Designing a minibinder against tail tubular protein A

The target is tail tubular protein A from Pradovirus.

Target sequence: MFITKLDVVNACLKTMGETKLNTLEEDHPYKDDALDLVDRVLRDTSSLALWFNVEWLKLQPQATSKYIMVPTDVLKVDPVPHCGVRRVAQRGRRLYDVARNKYEFDGPVTVKVARLLDFEDCPYEVQMFVRDDSVLRFQSDFDGDNTKYQKILQQRELSWINLKSEHIRQIKANPLYARASVDVLRQRVFNYSGHPWHSHTTFPG

Starting binder sequence: SDEEEDKYIREAAAFALEFFLFKLKDVRKKSDKEIIKEVKKFAKEYAKDHGMSKKDAKKFEKFMVQMLKTIFKELQ

Modelled complex:
């Protein structure tokens, strides 16, 4: 484990000139606000669906109900068409057949998912960005000094560049996958759906 | 219509191709011909698993192979 939630909370407190905590069990007026920001930033970062938390799942309908349940640690499911089940969306903990207006499925559905990992299980580059983005949001919300903001923003930009570089390095290990993942919408000869569903699994912009 | 149906089959093929490539091992050690052979096998299994008709499965495999060949061309 490289960076702890305590490290992030203490980095947030430092922007206010507050004394650091030795443990998260200590009381502090801003501790819960800092912890909430860490959790929120982690969810936002995990929603980018980077190399470390993207999975492909083949989900089976339950034998009796025919419902396809989504695992509780799945942050989001990319809705994709396929023959037989043309459009699929998540509604609560179940998949929904949008084209047929029903929850029952006669066979498995393959989905692309982004999982929500515990902060401690994330790669170092993810932890650094979550730390720095949390500190930036905390300082903006509770201190607001523009000079501090710019310095903290520079640090966050460095950790973002590092995270982006690591993601690119990881997906380039298979250049065919990297190409398919980024440019599916540009395969106009074969797939003119206009669906932006692959743009969410690469870097923003 | 047949044009609308082909659109959905192509969308499914693009999704399945991304999945196939995500799982593909040792890509640098394989020839284009070997990868095409693997994607054909994957497409047949995928189509069967997802209940595609014989007609749709044939189109699905064709589109996956065409899309893969386009990627080979673009990466040269």
């Amino acid at each position: 484990m490289f960076i702890t939630k305590l490290d992030v909370v203490n980095a947030c407190l430092k922007t206010m000139g507050e004394t650091k905590l030795n443990t998260l069990e200590e009381d502090h007026p801003y501790k819960d606000d800092a912890l909430d920001l860490v959790d929120r930033v982690l969810r936002d970062t995990s929603s980018l669906a980077l190399w470390f938390n993207v999975e492909w799942l083949k989900l089976q309908p339950q034998a009796t109900s025919k419902y396809i349940m989504v695992p509780t640690d799945v942050l989001k499911v990319d809705p994709v068409p396929h023959c037989g089940v043309r459009r699929v969306a998540q509604r609560g903990r179940r998949l929904y057949d949008v084209a047929r207006n029903k929850y029952e499925f006669d066979g498995p559905v393959t989905v692309k998912v982004a999982r929500l990992l515990d902060f401690e299980d994330c790669p170092y580059e993810v932890q650094m960005f979550v730390r720095d983005d949390s500190v930036l949001r905390f300082q903006s919300d509770f201190d607001g000094d523009n000079t501090k903001y710019q310095k903290i923003l520079q640090q966050r930009e460095l950790s973002w560049i590092n995270l982006k570089s690591e993601h690119i390095r990881q997906i380039k290990a298979n250049p065919l996958y990297a190409r398919a993942s980024v440019d599916v919408l540009r395969q106009r000869v074969f797939n003119y759906s206009g669906h932006p569903w692959h743009s969410h699994t690469t870097f923003p912009g | 219509s047949d044009e609308e149906e082909d659109k959905y089959i192509r969308e499914a093929a693009a999704f399945a191709l991304e999945f196939f490539l995500f799982k593909l091992k040792d890509v640098r050690k394989k020839s284009d011909k070997e990868i095409i052979k693997e994607v054909k096998k994957f497409a047949k299994e995928y189509a069967k698993d997802h209940g595609m008709s014989k007609k749709d499965a044939k189109k699905f495999e064709k589109f996956m192979v065409q899309m893969l060949k386009t990627i080979f061309k673009e990466l040269q």

All structures and binding effects here are predicted by computation rather than measured.

The first round changes the binder's phenylalanine 22 to histidine, and this variant is predicted to bind more tightly than the starting design. Both rings reach from helix 1 to target Trp56 and Tyr177, so the local contacts don't explain the gain. Elsewhere, binder Asp49 settles against target Lys58. The His22 design becomes the template, the best design so far, on which further replacements are made.

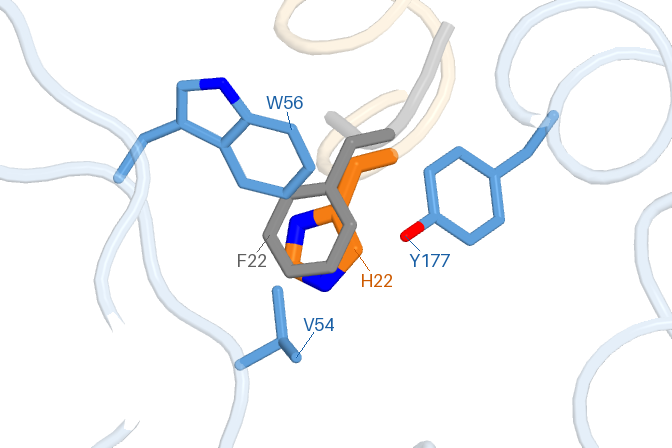
Phenylalanine 22 to histidine near target Trp56 and Tyr177, with the old side chain gray, the new one orange and target residues blue. These views use one predicted model apiece and draw its polar contacts as dashes; the discussion ignores those that don't recur across predictions.

Next come histidine 22 to tyrosine, histidine 50 to asparagine and glutamate 74 to leucine. The prediction, in short, is far worse. Binder Tyr22 keeps the same aromatic neighbours, but Asn50 in helix 3 loses the hydrogen bonds to target His82 and Thr110, and Leu74 in helix 4 cannot form the salt bridge to target Arg179. Either polar loss could contribute.

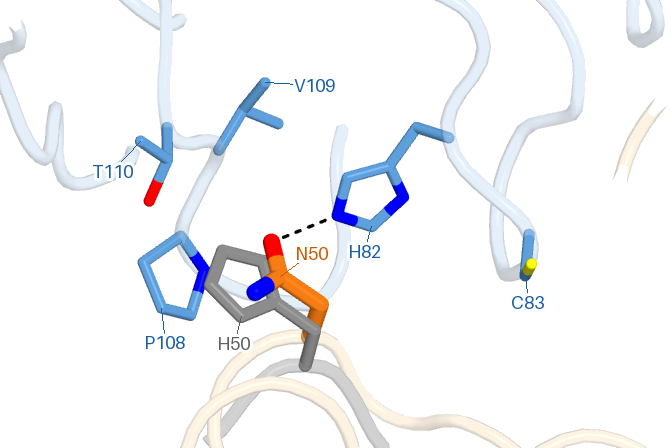
Histidine 50 to asparagine beside target His82 and Thr110.

Round three combines phenylalanine 19 to lysine, histidine 22 to phenylalanine and methionine 67 to arginine, which greatly weakens predicted affinity. Binder Lys19 still meets target Trp56 but leaves Thr110, and binder Arg67 trades contact with target Phe203 for a graze of Asp183. The binder also shifts. Undoing the first gain probably costs something, though I can't separate that from the new positive charges.

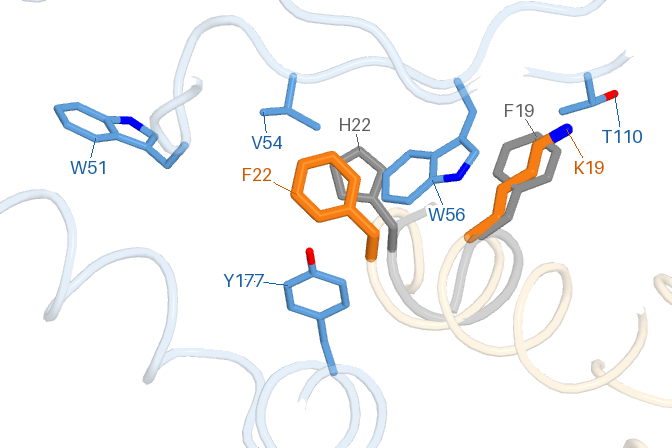
Histidine 22 to phenylalanine and phenylalanine 19 to lysine, with target Trp56, Thr110 and Tyr177.

Changing phenylalanine 15 to glutamate gives a predicted loss of affinity. The helix 1 ring nestles among target Trp56, Val80, Thr110, Val111 and Lys112. Glutamate leaves most of these for target Pro81 and Val184 and a salt bridge with Arg188. The new charge pair apparently doesn't repay the lost aromatic packing.

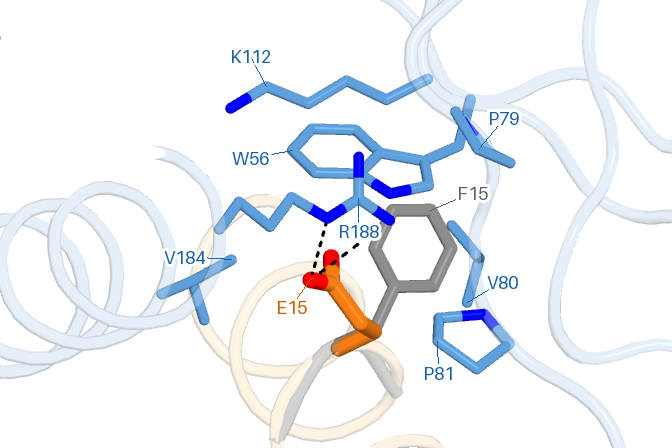
Phenylalanine 15 to glutamate among target Trp56, Pro81, Lys112 and Arg188.

With phenylalanine 19 to glycine, predicted affinity is similar to the template's. The ring lies against target Trp56 and Thr110, whereas glycine only brushes Trp56. So binder Phe19 seems dispensable, although it shares partners with Phe15 one helical turn away. The template keeps its phenylalanine.

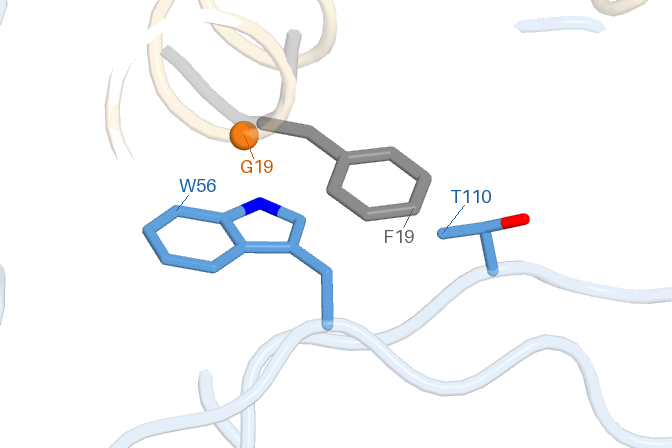
Phenylalanine 19 to glycine next to target Trp56 and Thr110.

Taken together, isoleucine 9 to valine, leucine 17 to isoleucine and glutamate 18 to phenylalanine are expected to make binding much weaker. The variant cannot be placed reliably on the target. In the template, Ile9 and Leu17 hardly engage, while Glu18 forms a salt bridge with target Lys112 and a hydrogen bond to Ser181. Phenylalanine can make neither, so it is my main suspect among the three.

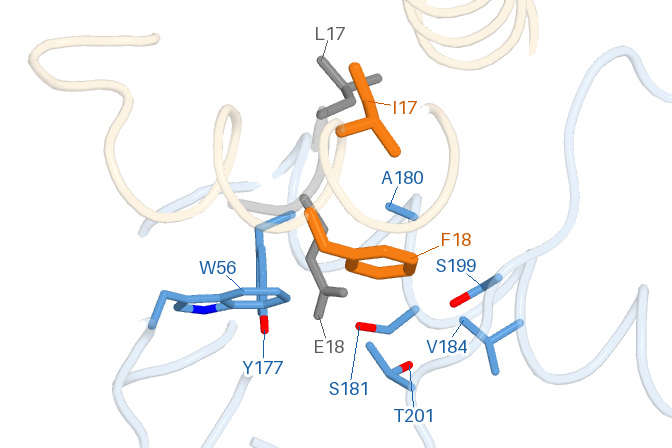
Glutamate 18 to phenylalanine and leucine 17 to isoleucine, with target Trp56, Tyr177 and Ser181.

Round seven tries alanine 12 to glutamate, phenylalanine 19 to methionine and histidine 22 to tyrosine. In a word, the prediction is worse. Binder Met19 and Tyr22 retain their predecessors' partners, and Glu12 and Tyr22 add hydrogen bonds to the target backbone at Gly84 and Val54, respectively. Binder Asp49 loses its packing against target Lys58, but overall the contacts offer no clear explanation.

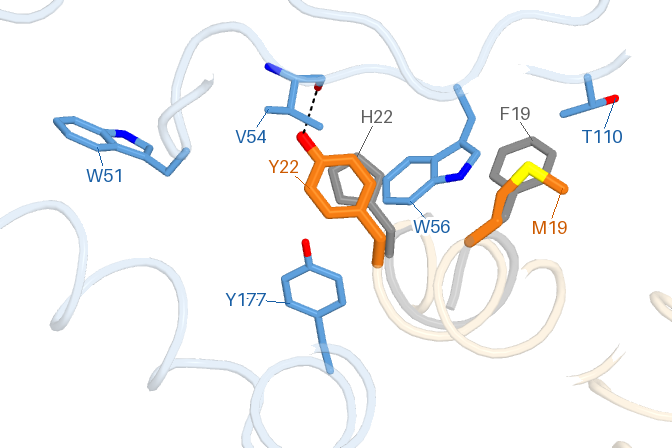
Histidine 22 to tyrosine and phenylalanine 19 to methionine near target Val54, Trp56, Thr110 and Tyr177.

Changing tyrosine 46 to phenylalanine leaves predicted affinity about where it is. This helix 3 ring stays against target Thr110 but loses contact with target His82, including a hydrogen bond. That bond seems to add little, perhaps because water serves both partners about as well. The template is unchanged.

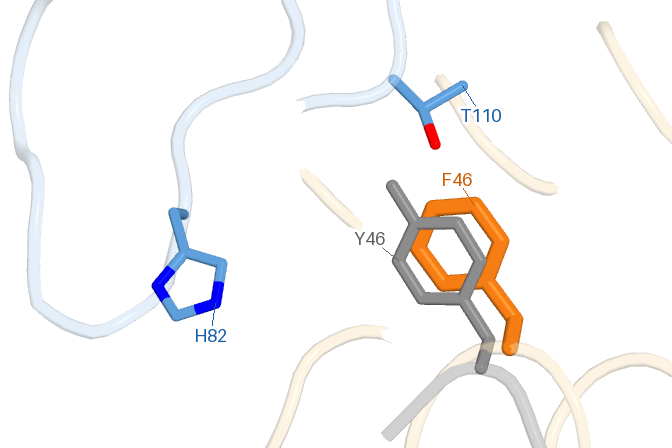
Tyrosine 46 to phenylalanine with target His82 and Thr110.

The replacement of leucine 21 to tyrosine brings a large predicted loss. Leucine fits against target Leu176 and Tyr177, whereas tyrosine meets Leu176 and Ala180, keeping the backbone hydrogen bond to target Asn174. The binder shifts and its Glu18 parts from target Tyr177 and Ser181. New contacts, including a salt bridge from binder Asp32 to target Arg179, don't compensate. I infer that the ring is too bulky for helix 1 to seat as before.

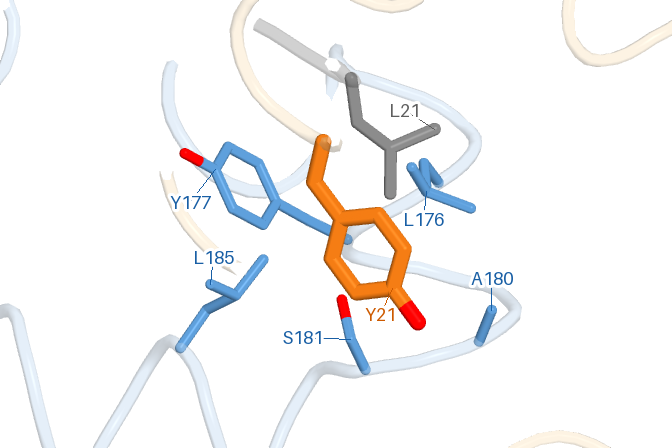
Leucine 21 to tyrosine beside target Leu176, Tyr177 and Ala180.

For glutamate 11 to phenylalanine, glutamate 18 to threonine and tyrosine 46 to asparagine, predicted affinity is far below the template's. No dependable bound arrangement emerges. In the template, Glu11 touches target Pro81 and Tyr46 covers target Thr110, so either change could matter. Still, suspicion again falls on position 18, since threonine is short and has no charge to offer target Lys112.

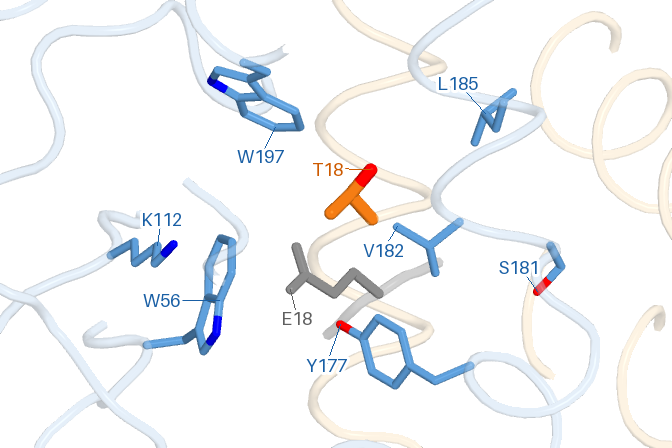
Glutamate 18 to threonine with target Trp56, Lys112, Tyr177 and Ser181.

A variant carrying lysine 7 to tyrosine, histidine 50 to tyrosine and methionine 52 to tyrosine is predicted to bind less tightly. Binder Tyr7 reaches target Asn191 and His198, binder Tyr52 meets target Cys83, and binder Tyr50 preserves the hydrogen bond to target Thr110 while spreading onto Lys58 and Pro108. Meanwhile, binder Tyr46 and Asp49 lose their packing against target Thr110 and Lys58. The larger rings may gain contact at their neighbours' expense.

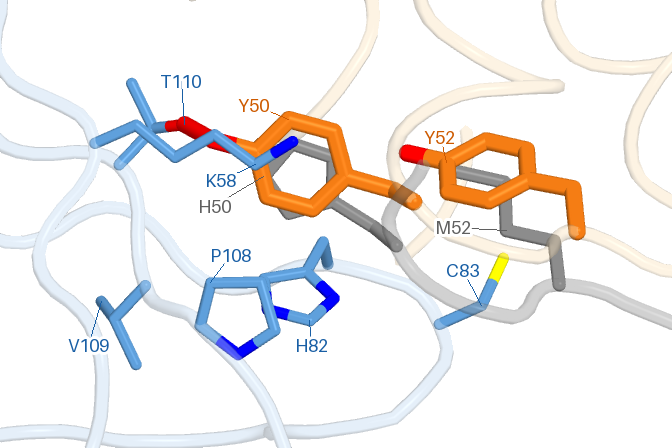
Histidine 50 to tyrosine and methionine 52 to tyrosine near target Lys58, Cys83 and Thr110.

Round twelve brings arginine 10 to tryptophan, glutamate 11 to methionine and histidine 50 to leucine. Put briefly, predicted binding is much worse, and the binder's position becomes uncertain. The template's Arg10 hydrogen-bonds to the backbone of target Pro204, and its His50 to target His82 and Thr110. Losing these polar groups is a plausible cause, though no single replacement can be blamed.

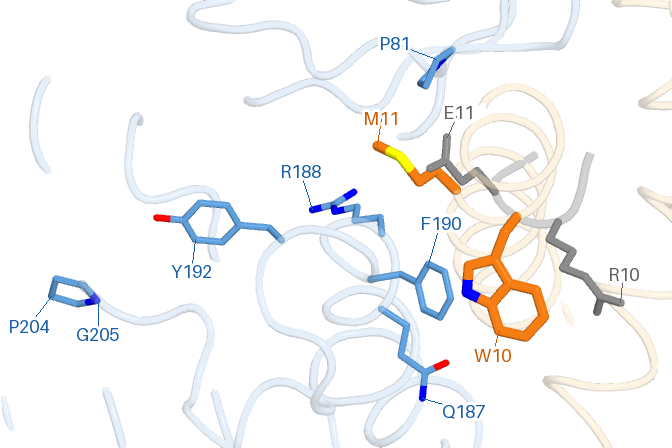
Glutamate 11 to methionine and arginine 10 to tryptophan, with target Pro81, Arg188 and Pro204.

On its own, glutamate 18 to arginine sharply weakens predicted affinity and leaves no trustworthy model of the complex. The glutamate lies among target Trp56, Tyr177 and Val184, pairing with Lys112 and hydrogen-bonding to Ser181. Arginine would put a longer, positive side chain beside that lysine. Together with the phenylalanine and threonine variants, this suggests that the site needs the carboxylate.

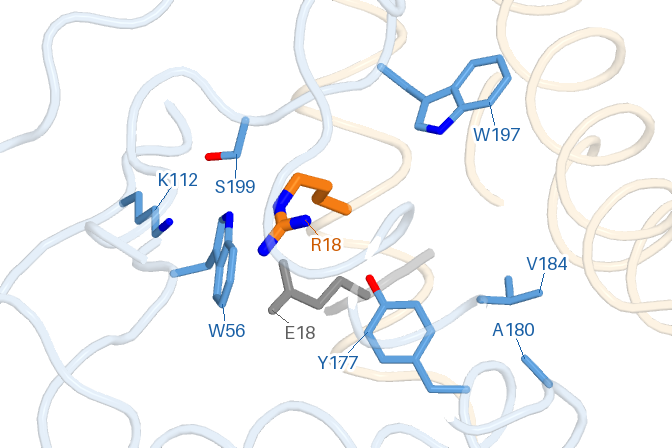
Glutamate 18 to arginine among target Trp56, Lys112, Tyr177 and Val184.

Combining alanine 12 to valine, phenylalanine 19 to glycine and arginine 28 to asparagine gives a predicted gain. Where alanine touches target His82, valine rests against Pro81 and Cys83 in the same loop, and binder Tyr8 gains hydrogen bonds to the backbone of target His82 and Val85. Binder Gly19 only grazes target Trp56, and binder Asn28 in helix 2 has no lasting partner. Since glycine alone is neutral, a closer fit by valine is an attractive explanation, but it isn't tested separately. All three enter the template.

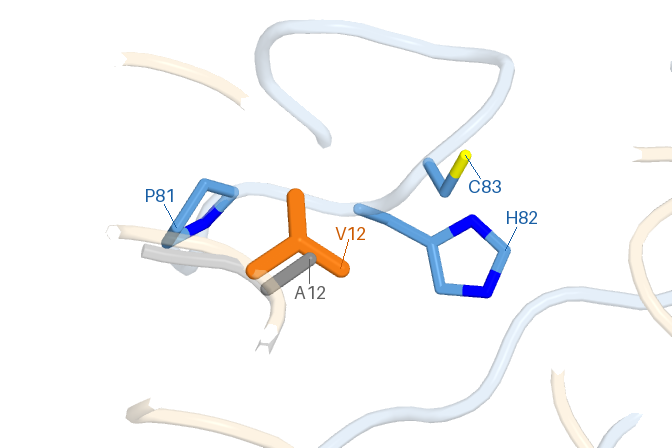
Alanine 12 to valine beside target Pro81, His82 and Cys83.

With glutamate 11 to lysine, isoleucine 71 to valine and leucine 75 to valine, predicted affinity is lower than the new template's. Binder Lys11 still touches target Pro81. In helix 4, Val71 loses target Ala180 while Val75 adds target Arg179. The binder moves, and its Glu18 loses the hydrogen bond to target Ser181. The charge reversal or the shorter hydrophobic side chains could be responsible.

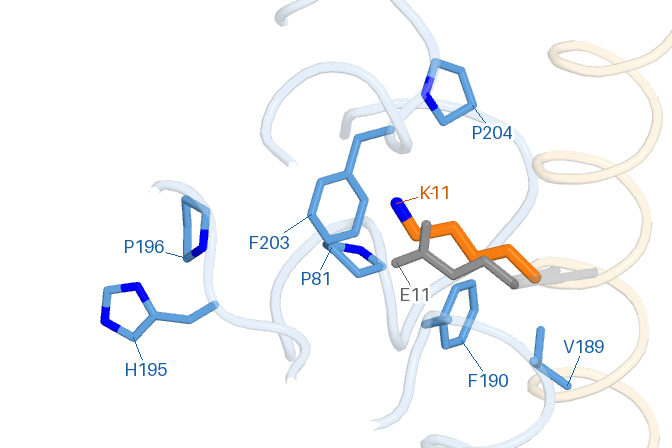
Glutamate 11 to lysine with target Pro81, Phe190 and Phe203.

Together, lysine 7 to histidine, histidine 50 to glutamine and methionine 67 to threonine are expected to loosen binding greatly, and the variant finds no convincing seat. Of the original residues, only His50 consistently engages the target, leaning on its His82 and hydrogen-bonding to Thr110. Every variant replacing this histidine has fared worse, though always with other replacements alongside.

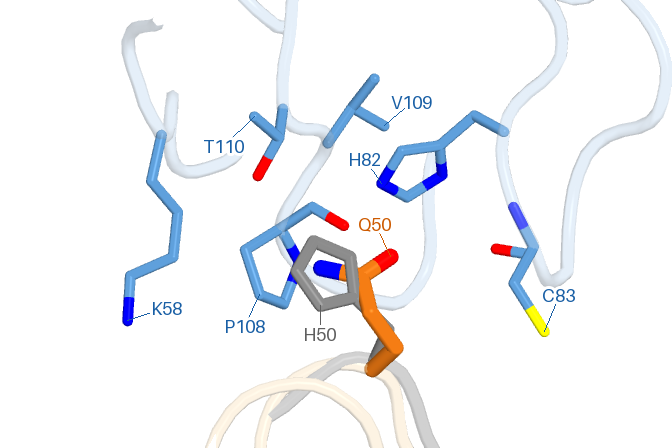
Histidine 50 to glutamine, overlaid on the template's pose, near target His82 and Thr110.

Next are tyrosine 8 to serine, leucine 24 to asparagine and aspartate 32 to proline. The one-word prediction is better. Binder Ser8 gives up tyrosine's hydrogen bonds to the backbone of target His82, Cys83 and Val85, and none of the new residues holds a steady contact. Elsewhere, however, binder Phe15 gains a backbone hydrogen bond to target Trp56, binder Lys25 meets target Asn174, and binder Asn28 hydrogen-bonds to that same asparagine. The benefit may be indirect, through how helices 1 and 2 settle. All three replacements are carried forward.

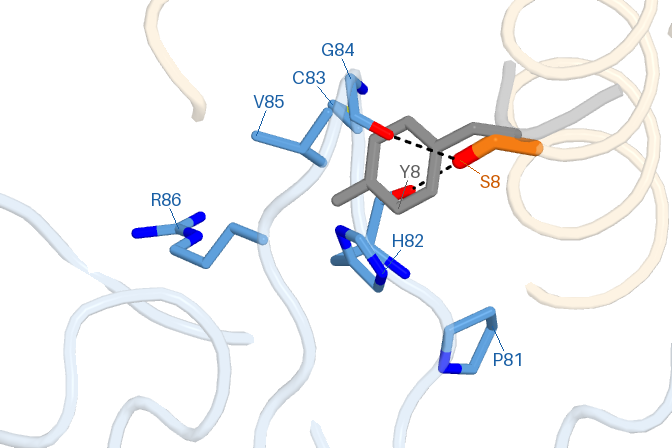
Tyrosine 8 to serine beside target His82, Cys83, Val85 and Arg86.

Changing glutamate 74 to aspartate leaves predicted affinity essentially as it is. Both acids lie against target Arg179 and form a salt bridge with it, which suggests that the pairing tolerates a shorter side chain. The template keeps glutamate.

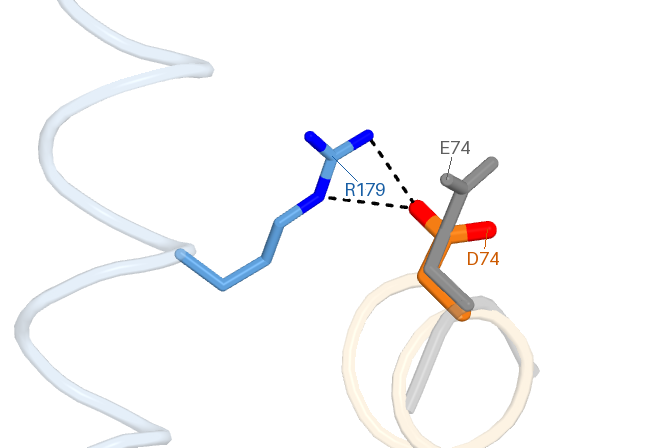
Glutamate 74 to aspartate with target Arg179.

The best design overall is the one from round seventeen, carrying Ser8, Val12, Gly19, His22, Asn24, Asn28 and Pro32. It is predicted to bind far better than the starting design, and its interface is modelled with confidence.

Final binder sequence: SDEEEDKSIREVAAFALEGFLHKNKDVNKKSPKEIIKEVKKFAKEYAKDHGMSKKDAKKFEKFMVQMLKTIFKELQ

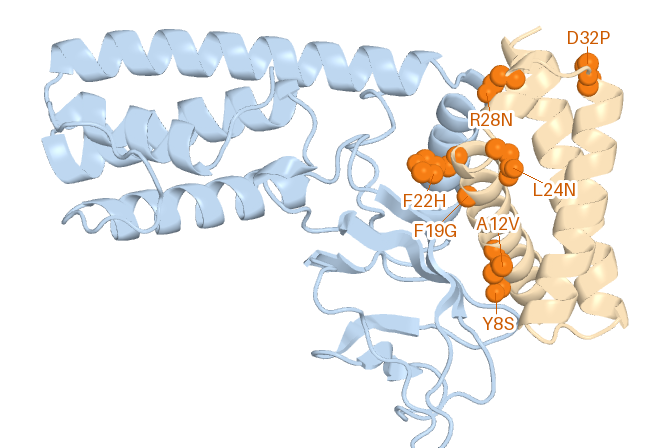
The whole final complex, with the target pale blue, the binder pale orange and the side chains that differ from the start as orange spheres.

The predictions favor a binder anchored by helix 1. The clearest evidence, from single replacements, supports an aromatic Phe15 against target Trp56 and the strand from Thr110 to Lys112, an acidic Glu18 for target Lys112 and Ser181, and an aliphatic Leu21 against target Leu176 and Tyr177. Histidine is preferred to phenylalanine at binder position 22. Grouped replacements give more tentative support to a small hydrophobic Val12 at target Pro81 and Cys83, a hydrogen-bonding His50 at target Thr110, hydrophobic Ile71 and Leu75 around target Leu176, and an acid at position 74 facing target Arg179.

The binder can apparently spare the ring at position 19 or the hydroxyl at 46, and the best design does without Tyr8. The predictions argue against removing or reversing the charge at 18, putting an acid at 15, or crowding 21 with a large ring. Extra contacts alone do not ensure better predicted binding, especially when they displace existing ones.